The binder covers a patch of β-strands, and the loops beside them, on pyridoxamine 5'-phosphate oxidase from Amycolatopsis. This surface mixes hydrophobic side chains with charged and polar ones, and one of its loops is rich in proline. The binder is a 72-residue miniprotein that lays two helices across it. Every structure and binding effect described here is computed, not measured.

Target sequence: MGGSRAESLSHGECLRLLGRAGVGRVVYTKHAMPAIDLVAYTMREGAVIIRSPGDSELPAAVRNAVVAFQADRLSADLADGWTVSVVGHATEISDRTEVTELAALPELSAPPPWATSGADRFLKITVKLASGTRMGDGR

Starting binder: MKTIEELREERDRATLRKLRANKDDTDAVYAAYEEGYTPESLRRAEEAKRELVRRYLEKVEAEIALREAEAQ

In silico complex, binder last:
Amino acid sequence: MGGSRAESLSHGECLRLLGRAGVGRVVYTKHAMPAIDLVAYTMREGAVIIRSPGDSELPAAVRNAVVAFQADRLSADLADGWTVSVVGHATEISDRTEVTELAALPELSAPPPWATSGADRFLKITVKLASGTRMGDGR
Amino acid sequence: MKTIEELREERDRATLRKLRANKDDTDAVYAAYEEGYTPESLRRAEEAKRELVRRYLEKVEAEIALREAEAQ
Repeated sequence: MGGSRAESLSHGECLRLLGRAGVGRVVYTKHAMPAIDLVAYTMREGAVIIRSPGDSELPAAVRNAVVAFQADRLSADLADGWTVSVVGHATEISDRTEVTELAALPELSAPPPWATSGADRFLKITVKLASGTRMGDGR
Repeated sequence: MKTIEELREERDRATLRKLRANKDDTDAVYAAYEEGYTPESLRRAEEAKRELVRRYLEKVEAEIALREAEAQ
């Protein structure tokens, strides 16, 4: 019997699955310590686009850094679904037209946990490596 | 000295603990929102985040150990 019924995902399958979820986590270094922040995201042209709250330290902490980004869609008992991790270079999107377009996207119209004072900022993670696991039926 | 199979089992257990910590952190963040970001609700969310970071590091360590053993 295969252990956990898990199977590794290809790079392309990882990117396709990331397109199905809208909330994930950025893993980065803040003040010389690991930090993990829950963020709204979408996929654009193979890159991860992240909405960061206006008063968050996240954009400054990851400026021109390599970070990890993780998303999953799992059943409540964690037995079925998938998890994906990517590693890539993070940059901030500063073009005003692009920022305006991103702010209007439904999947980046962040739910209340991301509501803060100040204008939100947007980050782009250019994917260098992608890996992931499908569990159970993997839906 | 641990076998490859033992290392795979450790990686799998660490992965499940990390995935549960993900859920607990998400739940704590949404609970803090529902409670109006009170100091107590923010403290609980911070505790969940610290636990998530700890489980993440354990998962990374297990993955590295397995990868190094498989490279031999």

Each variant is made from the incumbent, the best design so far, and compared with it. Changes are always in the binder, and carry forward only when their variant becomes the incumbent.

The first variant pairs L16Q with T26S in helix 1, where Leu16 grazes the target's Leu78 and Thr26 hydrogen-bonds to its Arg25. Predicted affinity falls. Gln16 and Ser26 make the same contacts as the old residues, so the contacts leave the loss unexplained.

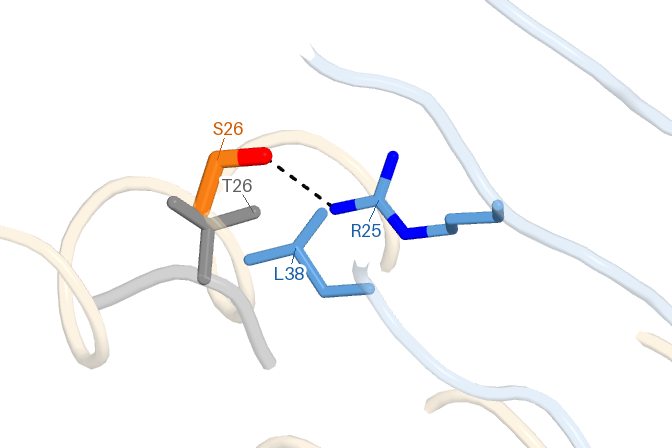
T26S beside target Arg25 and Leu38, with the old side chain gray, the new one orange and target residues blue. Here and below, any dashes link polar atoms that lie close in one sampled model; some don't hold up in repeat predictions, and the text doesn't count them.

D25E lengthens the binder's Asp25, which forms a salt bridge with the target's Arg25. This variant is predicted to bind worse. Glu25 keeps the bridge, and binder Leu52 now also touches that arginine. The more flexible side chain may cost more to hold in place in this setting.

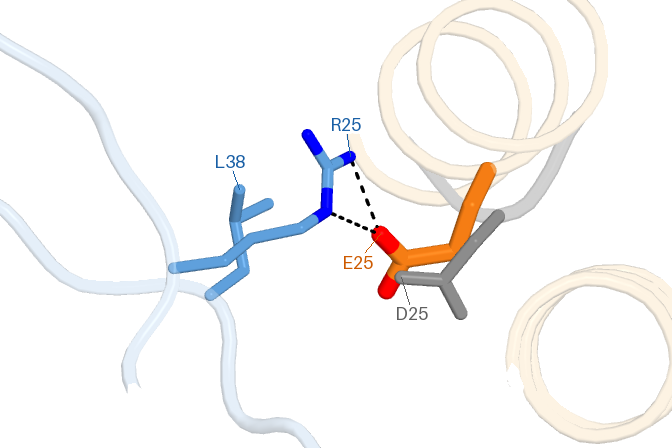
D25E with target Arg25 and Leu38.

In helix 2, L52R and Y56L replace a leucine resting on target Ile36 and a tyrosine covering target Val27 and Ile36. Predicted affinity falls sharply, and the binder cannot be placed reliably. Adding a charge and removing a ring may spoil the fit to this hydrophobic patch, though either change could dominate.

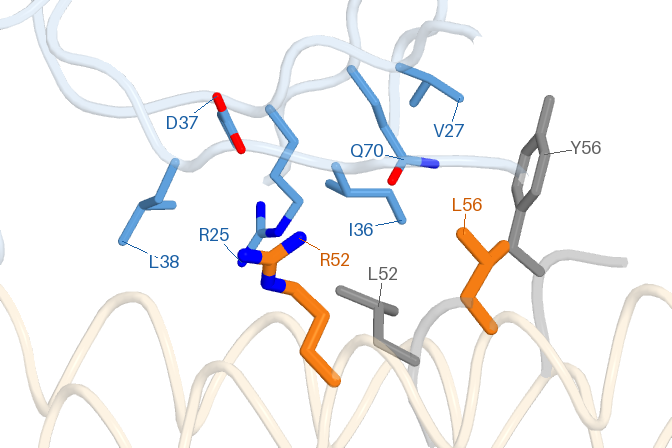
L52R and Y56L near target Arg25, Val27 and Ile36.

N22Q comes with Y30F. Binder Asn22 lies against target Arg25, shares a backbone hydrogen bond with it and also bonds to target Asp72, while Tyr30 touches the target's Pro113 and Trp114. The pair is predicted to bind worse. Gln22 retains the asparagine's contacts and binder Leu19 gains target Leu78, but Phe30 loses Trp114. That loss, or a poorer fit of the longer amide, may be responsible.

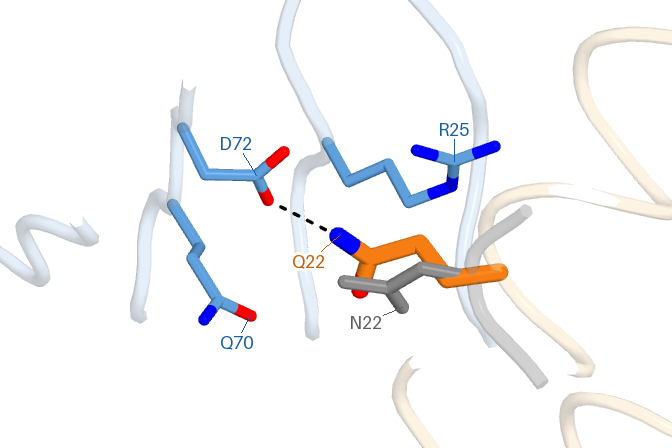
N22Q among target Arg25, Gln70 and Asp72.

L19V shortens a helix 1 leucine that sits against the target's Leu74 and Met135. Predicted affinity falls. Val19 reaches only Leu74, and new contacts from binder Leu16, Lys49 and Leu52 do not compensate. Leucine's length probably helps it span these hydrophobic side chains.

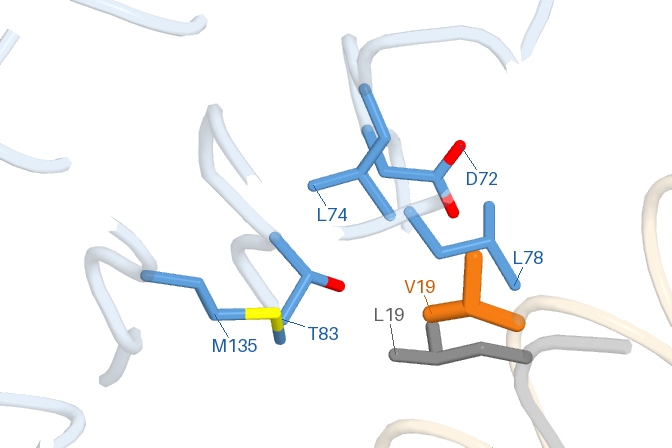
L19V with target Leu74, Leu78 and Met135.

R20T and L57V alter one residue in each helix: Arg20 leans on target Leu78, and Leu57 on target Pro34. Predicted affinity is essentially unchanged, and the incumbent stays. Thr20 only brushes Leu78, while Val57 still meets Pro34, which suggests that the arginine's packing contributes little.

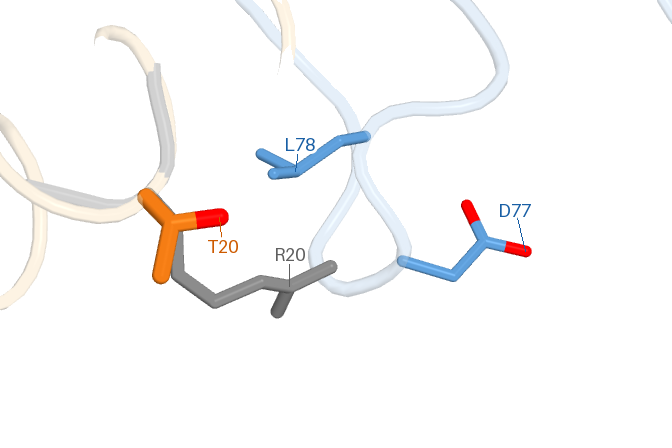
R20T beside target Asp77 and Leu78.

The next variant combines D25E, at the salt bridge to target Arg25, with L52Q, at the leucine on target Ile36. Predicted affinity rises, and both changes enter the incumbent. Glu25 keeps the bridge and Gln52 still lies against Ile36. Since D25E alone is unfavorable, the gain appears to need L52Q, by itself or in concert with Glu25. Glutamine may suit a spot between hydrophobic and charged surface, offering both methylene groups and a polar tip.

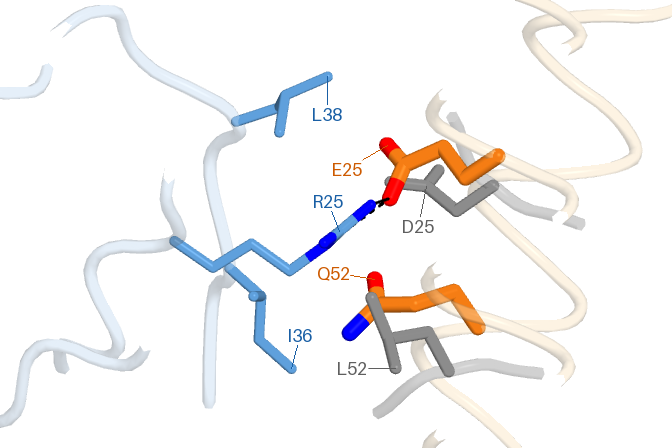
L52Q and D25E with target Arg25, Ile36 and Leu38.

R20Y and T26D replace the arginine on target Leu78 and the threonine that hydrogen-bonds to target Arg25. The result is predicted to bind far worse, with no dependable model of the complex. The ring may be too bulky, or the carboxylate costly to bury next to binder Glu25; the variant cannot separate the two.

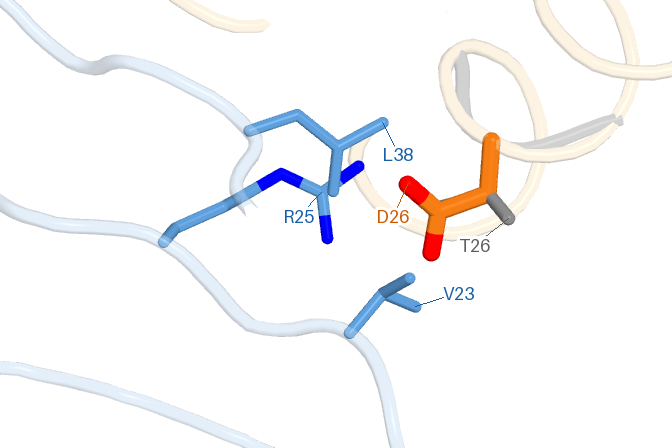
T26D laid onto the earlier design's pose, near target Val23, Arg25 and Leu38.

L16I and Y30M act on Leu16, still at the fringe of target Leu78, and Tyr30, which in this incumbent rests on target Pro111. Predicted affinity falls. Ile16 picks up target Met135 and binder Lys49 bonds to the backbone of target Ile36, but Met30 merely skims target Pro113. Aromatic rings stack well on proline, so losing the ring is a plausible cause.

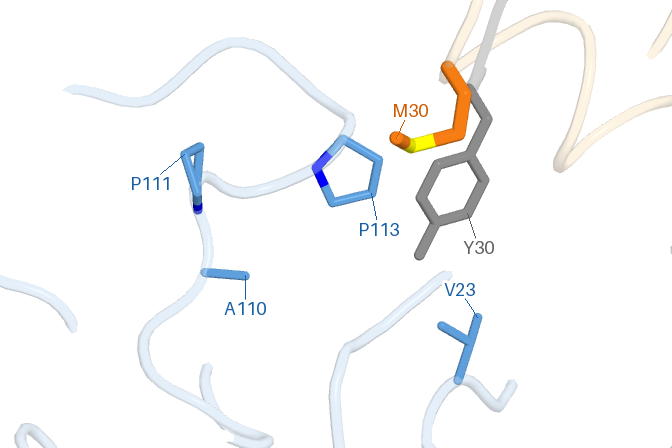
Y30M with target Ala110, Pro111 and Pro113.

Q52D puts a short acid in place of the glutamine against target Ile36. It is predicted to bind worse. Asp52 forms a salt bridge with target Arg25 but leaves Ile36. A further bridge to an arginine already paired with binder Glu25 seems to be worth less than that packing.

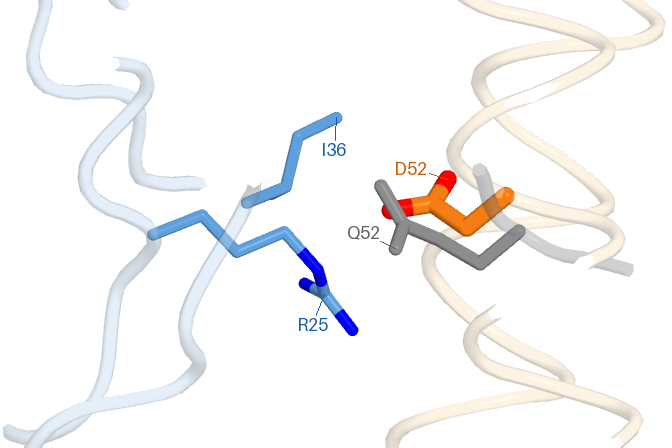
Q52D with target Arg25 and Ile36.

V29E introduces a charge at a helix 1 valine that touches target Leu38 and Pro113. Predicted affinity holds about level, and the change is not kept. Glu29 lies against target Leu38 and Trp114, and binder Thr26, Lys49 and Tyr56 gain contacts, but the salt bridges to target Arg25 and Asp37 disappear. The gains and losses may cancel.

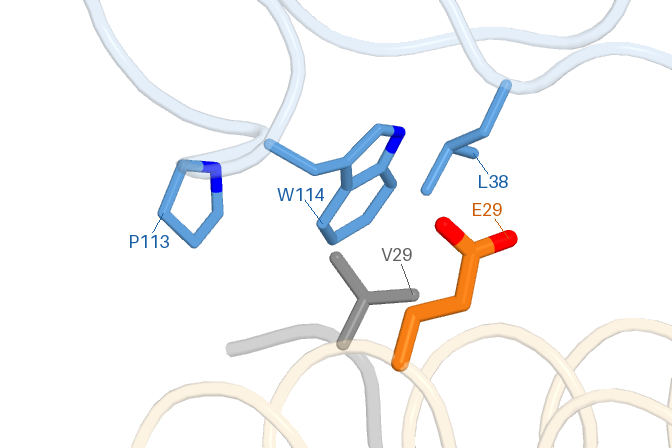
V29E near target Leu38, Pro113 and Trp114.

With R20W and Y30I, the residues replaced are the arginine on target Leu78 and the tyrosine on target Pro111. Predicted affinity falls steeply, and the binder's placement becomes uncertain. As with R20Y, a large ring at position 20 may not fit, but neither ring is tested alone, and removing Tyr30 could matter as much.

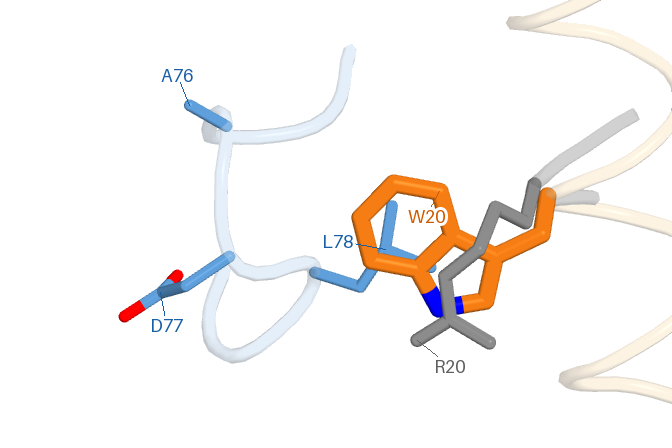
R20W beside target Ala76, Asp77 and Leu78.

Y56L, now on its own, removes the ring that covers target Val27 and Ile36. The variant is predicted to bind worse. Leu56 holds Ile36 but loses Val27, and new helix 1 contacts do not make up the difference. Tyrosine's broad ring probably covers this strand surface more fully.

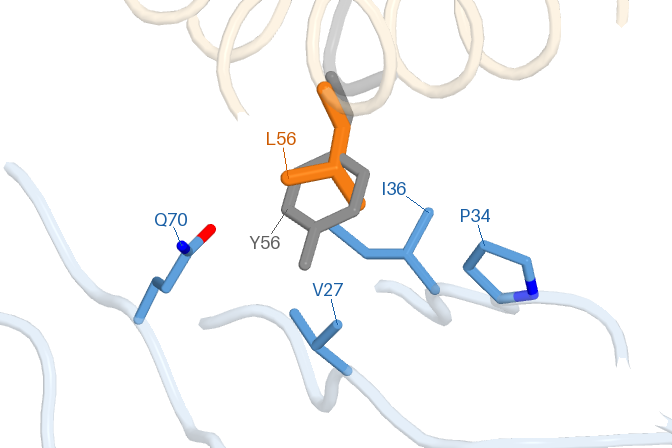
Y56L with target Val27, Pro34, Ile36 and Gln70.

K18Q exchanges a helix 1 lysine, hydrogen-bonded to target Gln70, for a neutral amide. This design is predicted to bind better and becomes the incumbent. Gln18 keeps the bond, binder Asn22 adds hydrogen bonds to target Arg25 and Gln70, and binder Arg20 bonds to the backbone of target Ala76. An amide can both donate and accept hydrogen bonds, and is probably easier than a charge to bury here.

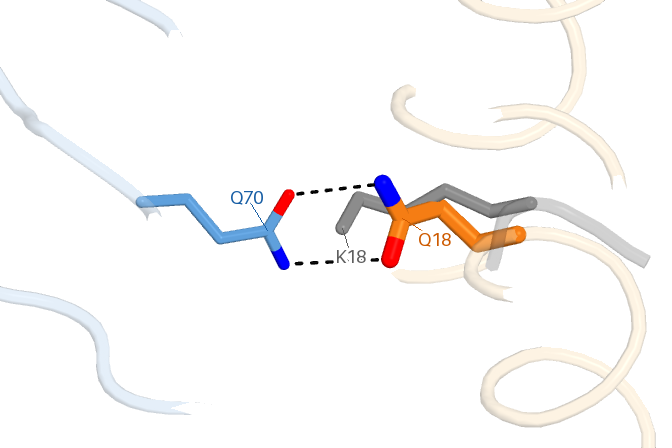
K18Q beside target Gln70.

N22F and Y56H change the asparagine bonded to target Arg25, Gln70 and Asp72, and the tyrosine over target Val27 and Ile36. There is a large fall in predicted affinity, and no trustworthy pose emerges. Phenylalanine lacks the amide's hydrogen-bonding groups, and histidine is smaller and more polar than tyrosine, so both may contribute.

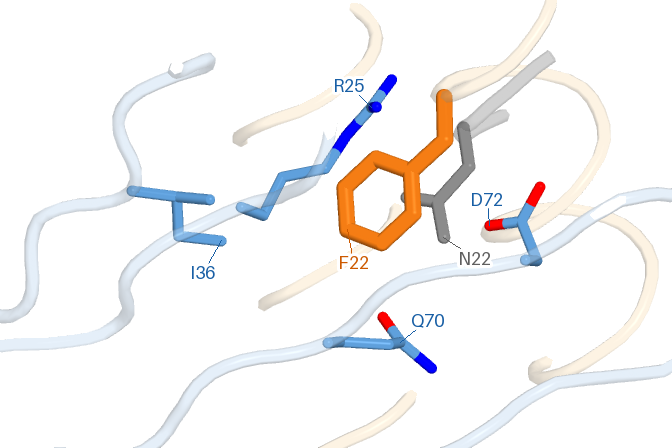
N22F among target Arg25, Ile36, Gln70 and Asp72.

Q18N shortens the side chain bonded to target Gln70, while K49E reverses the helix 2 charge paired with target Asp37. Predicted affinity falls. Asn18 hardly reaches Gln70, and Glu49 loses the bridge and only grazes target Ile36. Binder Asn22 also drops a bond to target Arg25, and binder Tyr33 leaves target Pro111. Shorter reach and repulsion between acids are both plausible causes.

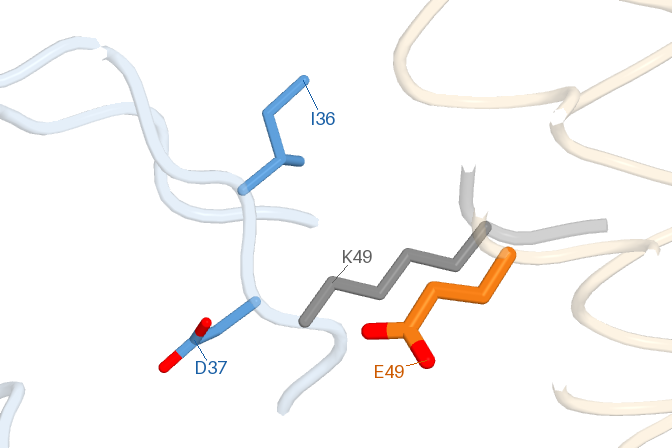
K49E with target Ile36 and Asp37.

N22I and K23E alter neighbors in helix 1: Asn22, with its bonds to target Arg25, Gln70 and Asp72, and Lys23, which touches target Ala76. The variant is predicted to bind much worse and has no well-defined position on the target. A hydrophobic residue at 22 likely leaves those polar partners unsatisfied, although the charge reversal may share the blame.

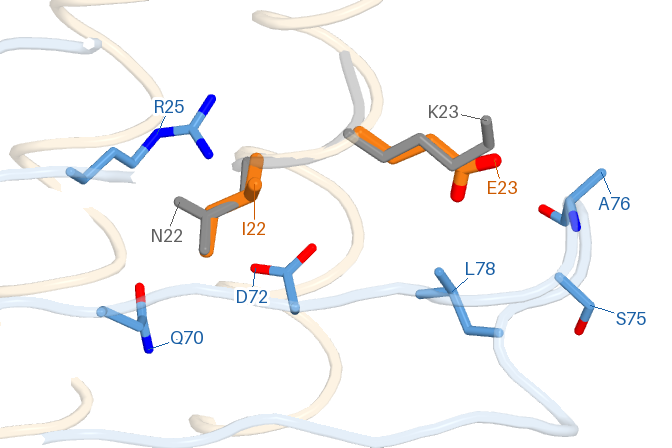
N22I and K23E laid onto the earlier design's pose, near target Arg25, Gln70, Asp72 and Ala76.

V53I and L57F enlarge two helix 2 residues, Val53 on target Ile36 and Leu57 on target Pro34. Predicted affinity rises, and both changes are carried forward. Ile53 and Phe57 keep the same partners, perhaps covering them more fully. Helix 1 also adjusts: Asp12 meets target Arg5 and the backbone of target Ala6, and Thr15 meets target Met135, while the hydrogen bonds gained with K18Q are lost. Neither change can be credited alone.

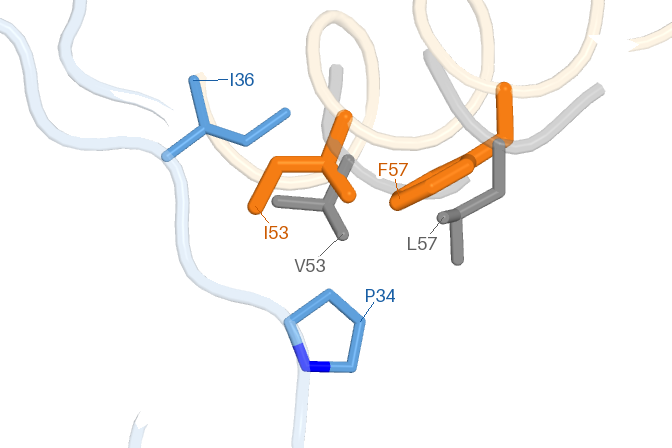
V53I and L57F with target Pro34 and Ile36.

E25H and Y30F replace the glutamate bridged to target Arg25 and the tyrosine on target Pro111. Predicted affinity falls. His25 loses the bridge and only brushes target Leu38, and Phe30 moves to target Pro112. The binder shifts, gaining contacts at its Leu19, Arg20 and Asn22 but losing those just made by Asp12 and Thr15. The missing charge pair is a likely cause, though the lost hydroxyl may count too.

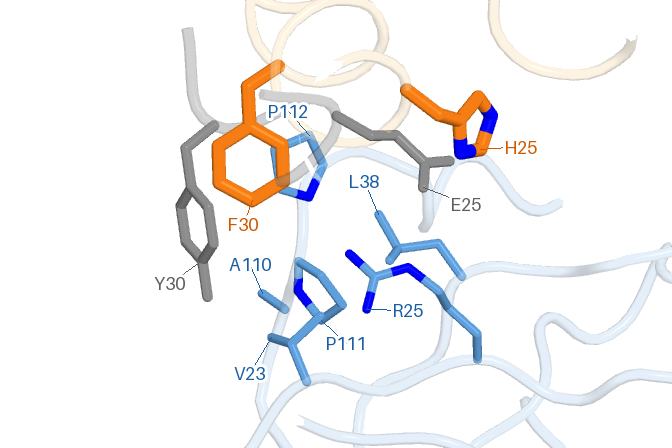
Y30F and E25H near target Arg25, Leu38, Pro111 and Pro112.

The best design overall carries K18Q, D25E, L52Q, V53I and L57F. It is predicted to bind far better than the start, and its interface is modelled with confidence.

Final binder: MKTIEELREERDRATLRQLRANKDETDAVYAAYEEGYTPESLRRAEEAKREQIRRYFEKVEAEIALREAEAQ

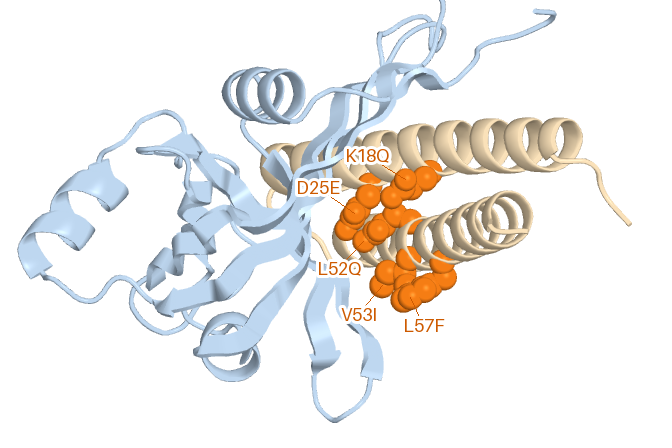
The final complex, with the target pale blue, the binder pale orange and side chains that differ from the start as orange spheres.

On this target, the predictions favor a polar center flanked by hydrophobic packing. In helix 1, the amides of Gln18 and Asn22 suit target Gln70 and Asp72, while Thr26 and an acid at 25 engage target Arg25. To either side, they favor a leucine at 19 against target Leu74 and a tyrosine at 30 against the target's proline-rich loop.

In helix 2, they favor large hydrophobic side chains, Ile53, Tyr56 and Phe57, over target Val27, Pro34 and Ile36, with Lys49 opposite target Asp37. Position 52 does best as a neutral glutamine against target Ile36, in company with binder Glu25.

Threonine at 20, valine at 57 and glutamate at 29 appear tolerated. Single changes argue against valine at 19, aspartate at 52 and leucine at 56. Hydrophobic residues at 22 and large rings at 20 are also best avoided, as they accompany steep predicted losses, although that evidence comes only from paired changes.